The target was a DUF2007 domain-containing protein from Bdellovibrionota, possibly a single domain of it.

Target sequence: MEGAVDRFVVITTTSEQVLANKTCQAIEDAGIPVMLDHRQIGSGQRFASGFRVLVPSQHSQTAQRLAQATSSAYYVTSATSAI

Starting minibinder: SNEKESENFVVPSKPKGKRITDKMIEKVKKFLGNSAPEFVEKLKLAKIMNEQLLEEDKKEGVIKREISITRPKSLSGKRLKALRNLISKLIKAQ

Here is the predicted structure of the unmutated complex.
Amino acid sequence: MEGAVDRFVVITTTSEQVLANKTCQAIEDAGIPVMLDHRQIGSGQRFASGFRVLVPSQHSQTAQRLAQATSSAYYVTSATSAI
Amino acid sequence: SNEKESENFVVPSKPKGKRITDKMIEKVKKFLGNSAPEFVEKLKLAKIMNEQLLEEDKKEGVIKREISITRPKSLSGKRLKALRNLISKLIKAQ
Repeated sequence: MEGAVDRFVVITTTSEQVLANKTCQAIEDAGIPVMLDHRQIGSGQRFASGFRVLVPSQHSQTAQRLAQATSSAYYVTSATSAI
Repeated sequence: SNEKESENFVVPSKPKGKRITDKMIEKVKKFLGNSAPEFVEKLKLAKIMNEQLLEEDKKEGVIKREISITRPKSLSGKRLKALRNLISKLIKAQ
């Protein structure tokens, strides 16, 4: 594996497909490998579903910053000027 | 701008289903040659992540999962379609 990748870490989660896709795109544009995991958990709560964005642990800090910037821009662009 | 070119690749990730294998990765690497080496690396990383998630799935009660990776940006048109078809064929051949 390129470098010392031992594990993947979740750097952000969202229920919104569009935000998940934009986040992955921003991270990949910075040259960081990124994967999107869409999973459904069914136990005593029936369902929990969402998107998880995962990157190799060595890129976690940079990917988190990119994800935060993407999220901030996303909600501004969604035309609500009130957060 | 092409809807087909913007689609991500869904890779094998189910606990009891088909998986990314070293043989699959080698066949994709042969197909790509020197093109899109980053996509081959994404497949290798997706295999590692899939293995990590298998243990997590058992602990958390995951009943459904899809893993997606981004398309190779350096491929378009016929070569991207050919790559997509190859991966689909390799998944089905398991």

All structures and effects on binding described here were computed from models of the complex, not measured.

## Candidate 1: M49R

M49R was predicted to weaken binding greatly. M49, in the binder's third helix, had rested against the target's F8, M35 and L54, and with arginine there the complex could not be modelled reliably. This hydrophobic patch probably suited a flexible, nonpolar methionine and had little to offer a charged group. The starting sequence remained the working design.

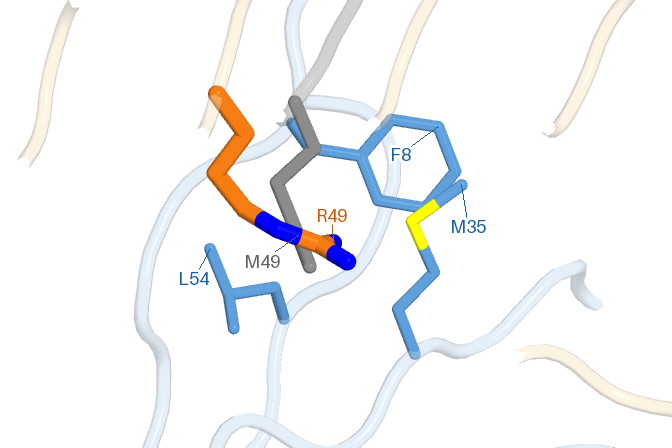
M49R beside target F8, M35 and L54, with the old side chain in gray, the new one in orange and target residues in blue. Here and below, any dashes link polar atoms that lie close in one sampled model; the text counts only contacts that most of the models share.

## Candidate 2: E41K

With E41K, predicted affinity was about the same. Neither glutamate nor lysine at this third-helix position made a lasting contact with the target, which probably explained why reversing the charge mattered so little. The substitution was not kept.

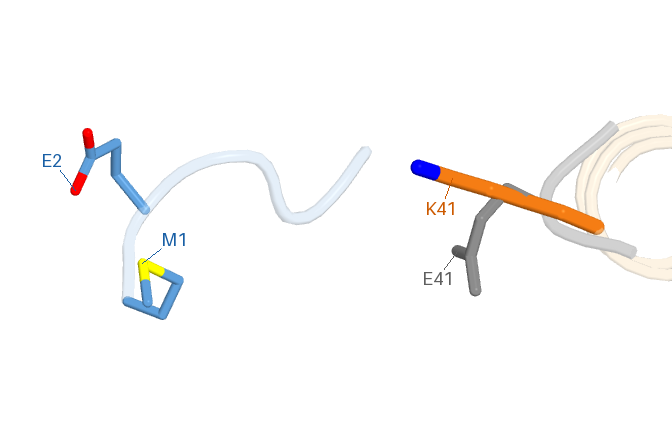
E41K with target M1 and E2.

## Candidate 3: I67L

I67L left the modelled interaction essentially unchanged. In the binder's second strand, isoleucine had only grazed target L36 and D37, whereas leucine settled against target M35 and D37. The binder's R65 also no longer lay near the like-charged target R39. These shifts brought no clear benefit, and I67 stayed.

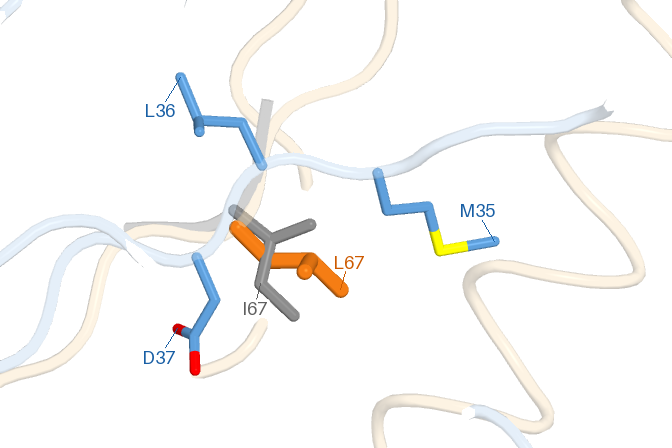
I67L with target M35, L36 and D37.

## Candidate 4: E41D

Predicted binding held level with E41D. The shorter acid, like the glutamate, had no consistent partner on the target. The binder's I48 lost its contact with target F8 at no evident cost, and the working design stayed as it was.

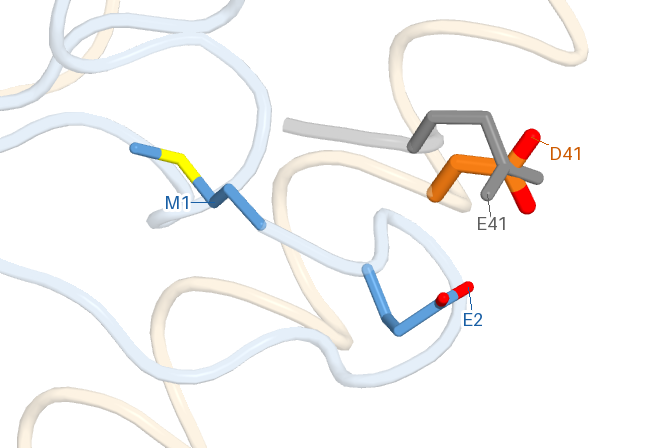
E41D with target M1 and E2.

## Candidate 5: K73R

K73R made no appreciable difference to predicted affinity. The binder's loop residue K73 had formed a salt bridge with D29 in a target helix, and arginine preserved it. Either positive side chain appeared to serve, and lysine was retained.

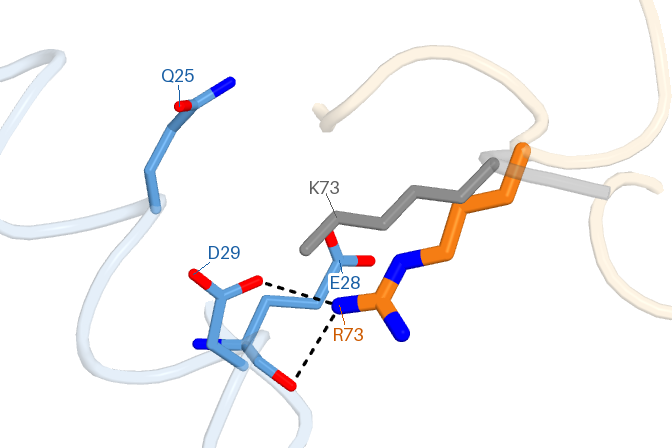
K73R with target Q25, E28 and D29.

## Candidate 6: L45V

The modelled interaction got weaker with L45V. From the binder's third helix, leucine had reached target V5, F8 and P33, while valine reached only F8. The binder's Q52 also stopped leaning on target F8. The shorter, β-branched side chain probably covered this nonpolar surface less well, and it was discarded.

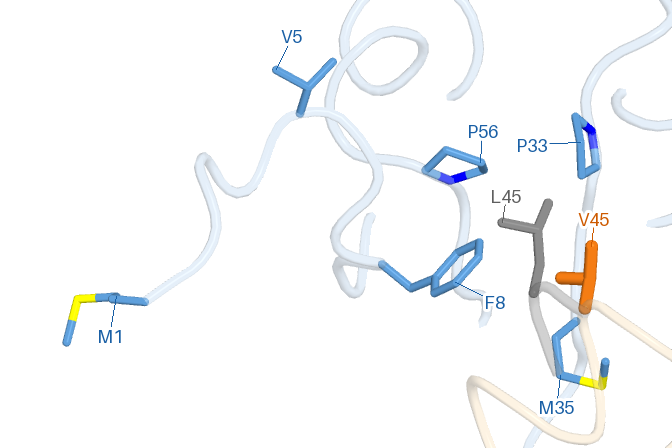
L45V with target M1, V5, F8, P33, M35 and P56.

## Candidate 7: R65K and T70P

Together, R65K and T70P were predicted to strengthen binding. In the binder's second strand, K65 kept the salt bridge to target D37 and lay against target R39. Its charge remained near target R52 but was no longer close to that of R39. In the following loop, proline gave up threonine's hydrogen bond to target E28 and only brushed that residue.

Elsewhere, the binder's K42 and Q52 gained hydrogen bonds to the target backbone at V34 and D6, respectively, and its D57 formed a salt bridge with target R39. Binder L45 lost touch with target V5, binder Q52 stopped resting on target F8, and binder E56 lost its salt bridge to target R52. Reduced repulsion or a stiffer loop might have helped, but the two effects could not be separated. This candidate became the working design.

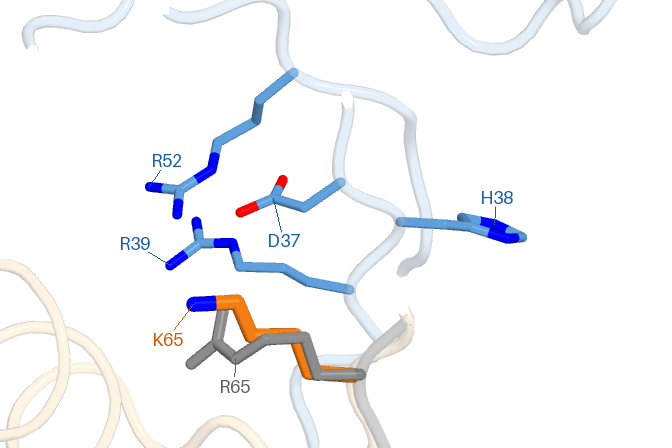
R65K with target D37, H38, R39 and R52.

## Candidate 8: V62I and E66L

Predicted affinity was much lower with V62I and E66L. In the loop before the binder's second strand, valine had touched target R39 and I41, while isoleucine touched only R39. Within the strand, L66 kept the backbone hydrogen bond that E66 had made with target H38. These modest differences did not explain so large a drop, and the pair was dropped.

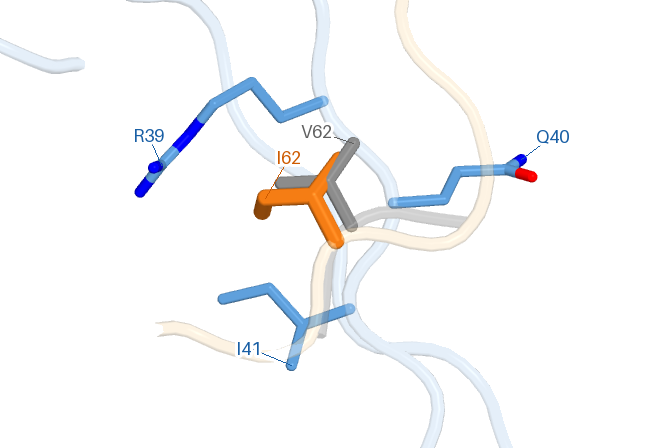
V62I with target R39, Q40 and I41.

## Candidate 9: S68Y

S68Y made the modelled interaction stronger. Serine, near the end of the binder's second strand, had touched target L36 and hydrogen-bonded to it backbone to backbone. Tyrosine kept both interactions and extended to target F51. Its ring probably covered nonpolar surface on the target's sheet that serine was too small to reach. Y68 joined the working design.

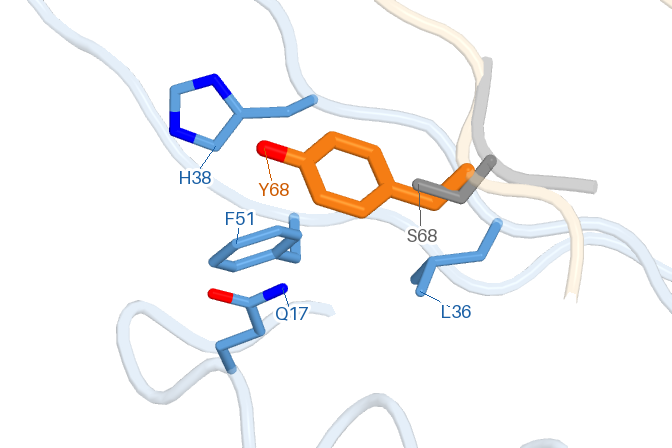
S68Y with target Q17, L36, H38 and F51.

## Candidate 10: L45Q and K65R

Combining L45Q with K65R was predicted to weaken binding. The binder's L45 had sat against target F8, but glutamine left that ring and only skimmed target P33 and M35. R65 kept the salt bridge to target D37 while bringing its charge near target R39 as well as R52. A polar amide on the hydrophobic patch was a plausible cause, in line with the loss of coverage in L45V, although the arginine could have contributed. Neither substitution was adopted.

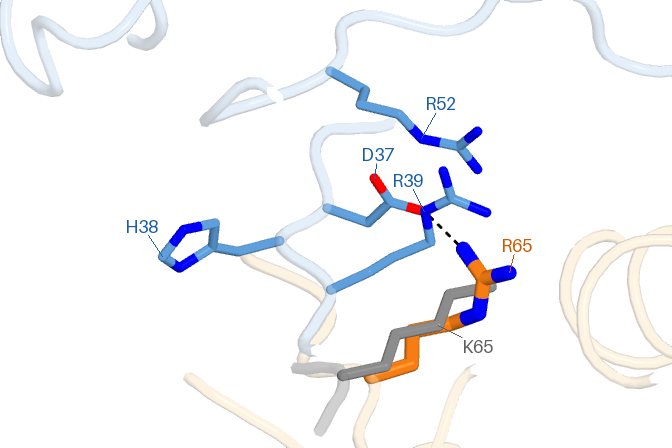
K65R with target D37, H38, R39 and R52.

## Candidate 11: K14L

With K14L, predicted affinity was higher. Neither residue at this position in the binder's first strand held a contact with the target. Closer to the binder's N-terminus, however, E5 now met target V18 and F9 met target N21. The effect was presumably indirect, perhaps through a repositioning of that segment. L14 was carried forward.

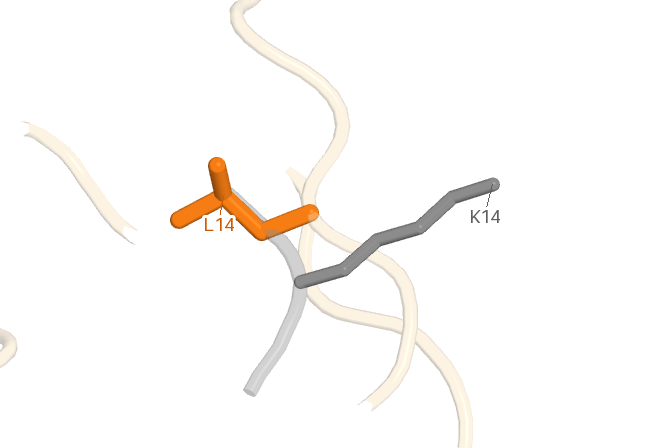
K14L, with no target residue close enough to be drawn.

## Candidate 12: K64Y and Y68E

The modelled interaction weakened when K64Y and Y68E were made together. In the binder's second strand, Y64 kept the backbone hydrogen bond to target Q40 and added side-chain contact with it. Y68 had lain across target L36, H38 and F51; glutamate held on to L36 and hydrogen-bonded to target Q17, but left H38 and F51. Binder E56 regained its salt bridge with target R52, and binder E5 lost target V18. The new contacts may not have made up for the missing ring at 68, though neither change was tested alone. The working design was unchanged.

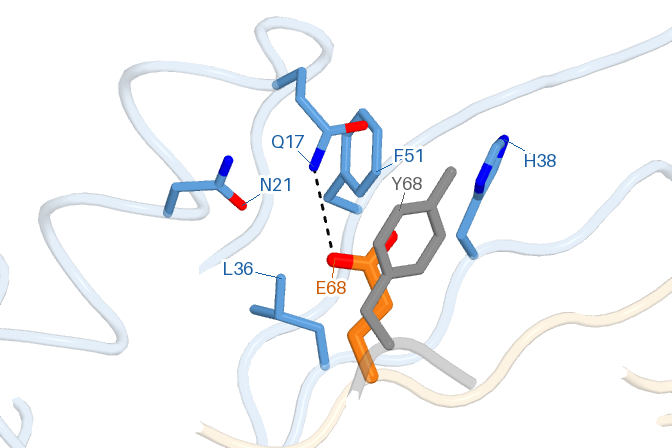
Y68E with target Q17, N21, L36, H38 and F51.

## Candidate 13: K65Y and E66Y

K65Y with E66Y was predicted to weaken binding sharply. Y65 still touched target D37 and R39, but offered D37 a hydrogen bond in place of the salt bridge. Y66 kept the backbone bond to target H38 and also leaned against that residue, and binder I48 regained target F8. Losing the charge pair may have been costly. This candidate also shared the removal of binder E66 with candidate 8, which cast suspicion on that change without isolating it. Both tyrosines were discarded.

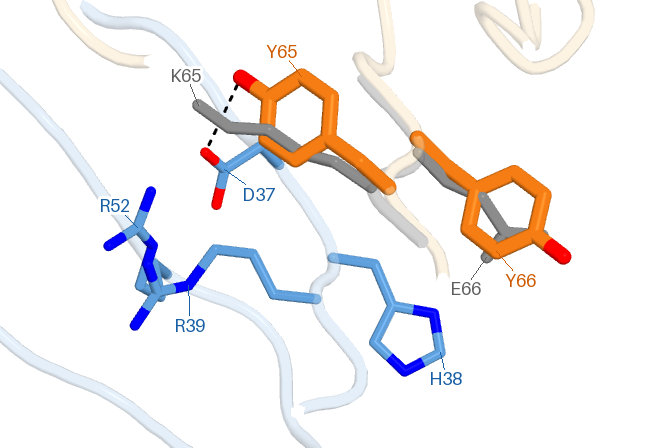
K65Y and E66Y with target D37, H38, R39 and R52.

## Candidate 14: L45A and Y68N

L45A and Y68N together lowered predicted affinity. Alanine still touched target F8, though with far less nonpolar surface than leucine. Asparagine kept the backbone bond and contact with target L36 but lost target H38 and F51, while binder P70 picked up target V34. Either smaller side chain could have accounted for the decline, and neither was kept.

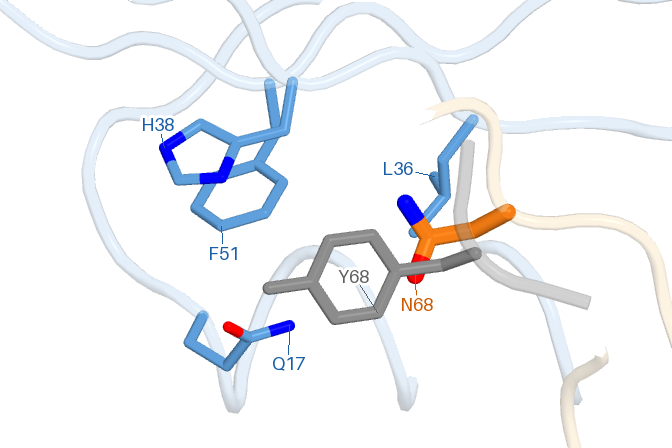
Y68N with target Q17, L36, H38 and F51.

## Candidate 15: V62I and K65R

The pairing of V62I and K65R was predicted to strengthen binding. I62 touched target R39 and I41, as valine had. R65 kept the salt bridge with target D37, with its charge near target R39 and R52. Binder F9 gained contact with target L36 and binder P70 with target V34, while binder D57 lost its salt bridges to target R39 and R52.

The added nonpolar contacts may have helped, but the local contacts did not explain the gain. Each substitution had earlier appeared in a candidate with weaker predicted binding, which pointed further toward E66L and L45Q as the likelier causes there. This became the working design.

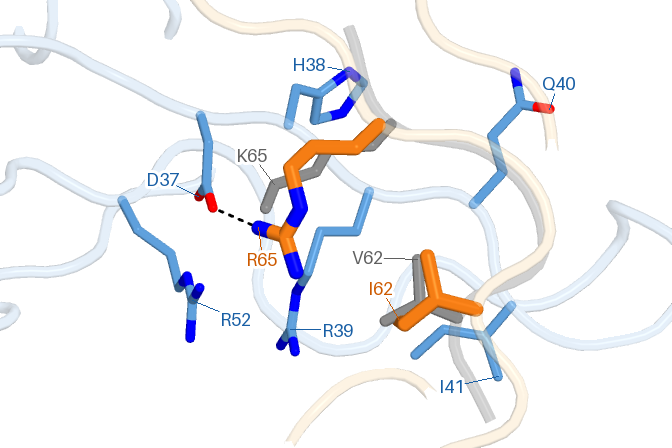
K65R and V62I with target D37, H38, R39, Q40, I41 and R52.

## Candidate 16: K44E and K64G

Predicted affinity stayed about the same with K44E and K64G. Position 44, in the binder's third helix, did not engage the target with either charge. G64 lost lysine's side-chain contact with target Q40 but preserved the backbone hydrogen bond. The pair was not carried forward.

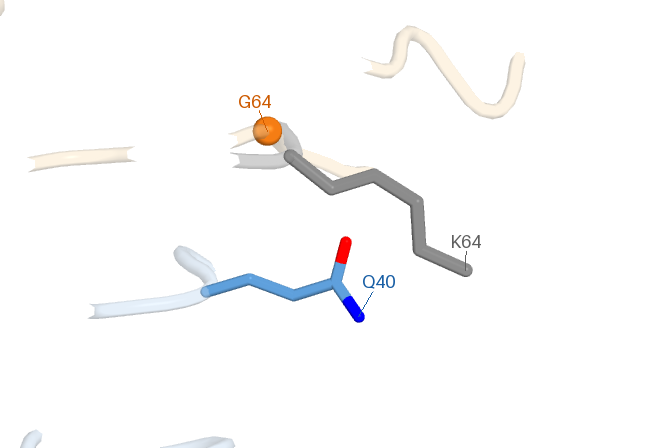
K64G with target Q40.

## Candidate 17: K64G

On its own, K64G also left the modelled interaction about as strong as before. The backbone bond to target Q40 again survived without the side chain, suggesting that this binder position contributed mainly through strand pairing. K64 was retained.

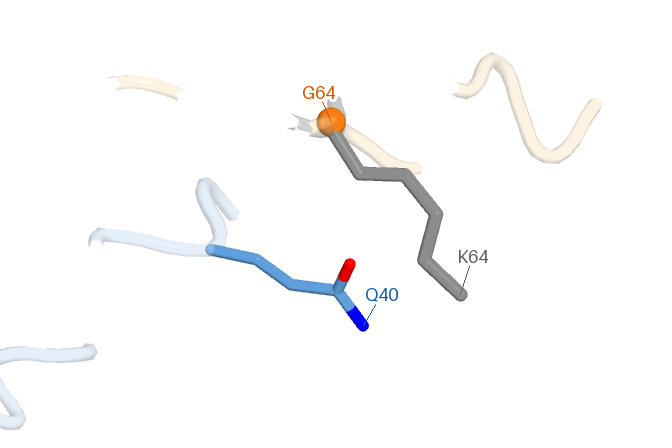
K64G with target Q40.

## Final design

The best design was candidate 15, which differed from the start by K14L, V62I, S68Y and T70P, with position 65 back at arginine. Its interface was modelled with confidence, and its predicted binding was much stronger than that of the starting design.

Final sequence: SNEKESENFVVPSLPKGKRITDKMIEKVKKFLGNSAPEFVEKLKLAKIMNEQLLEEDKKEGIIKREIYIPRPKSLSGKRLKALRNLISKLIKAQ

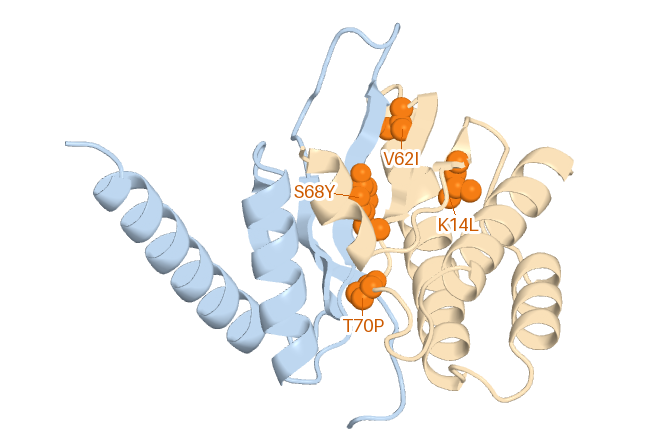
The final complex, with the target in pale blue, the binder in pale orange and side chains that differ from the start as orange spheres.

## What the predictions favored

The predictions favored a binder that paired a strand with the target's sheet and covered the neighbouring hydrophobic patch with a helix. Binder residues 61, 63, 64, 66 and 68 made backbone hydrogen bonds along target L36 to G42. An aromatic ring at binder 68, reaching target F51, was the clearest direct gain. Lysine or arginine at binder 65 paired with target D37, and binder E66 seemed worth preserving, although both findings rested on paired substitutions.

On the helix, the models favored sizeable nonpolar side chains, with binder L45 and M49 covering target V5, F8, P33, M35 and L54. Salt bridges from binder K42 to target E28 and from binder E60 to target R39 flanked this core. Binder L14 helped indirectly, and binder F9 ended up against target N21, C24 and L36. I62 and P70 were part of improved candidates but were never tested alone. Binder positions 41, 44, 64, 67 and 73 tolerated the changes tried.

The predictions argued most clearly against arginine at binder 49 and a shortened side chain at 45. With less certainty, they also disfavored a polar residue at 45, losing the ring at 68, and replacing the charged residues at 65 and 66 with bulky neutral ones.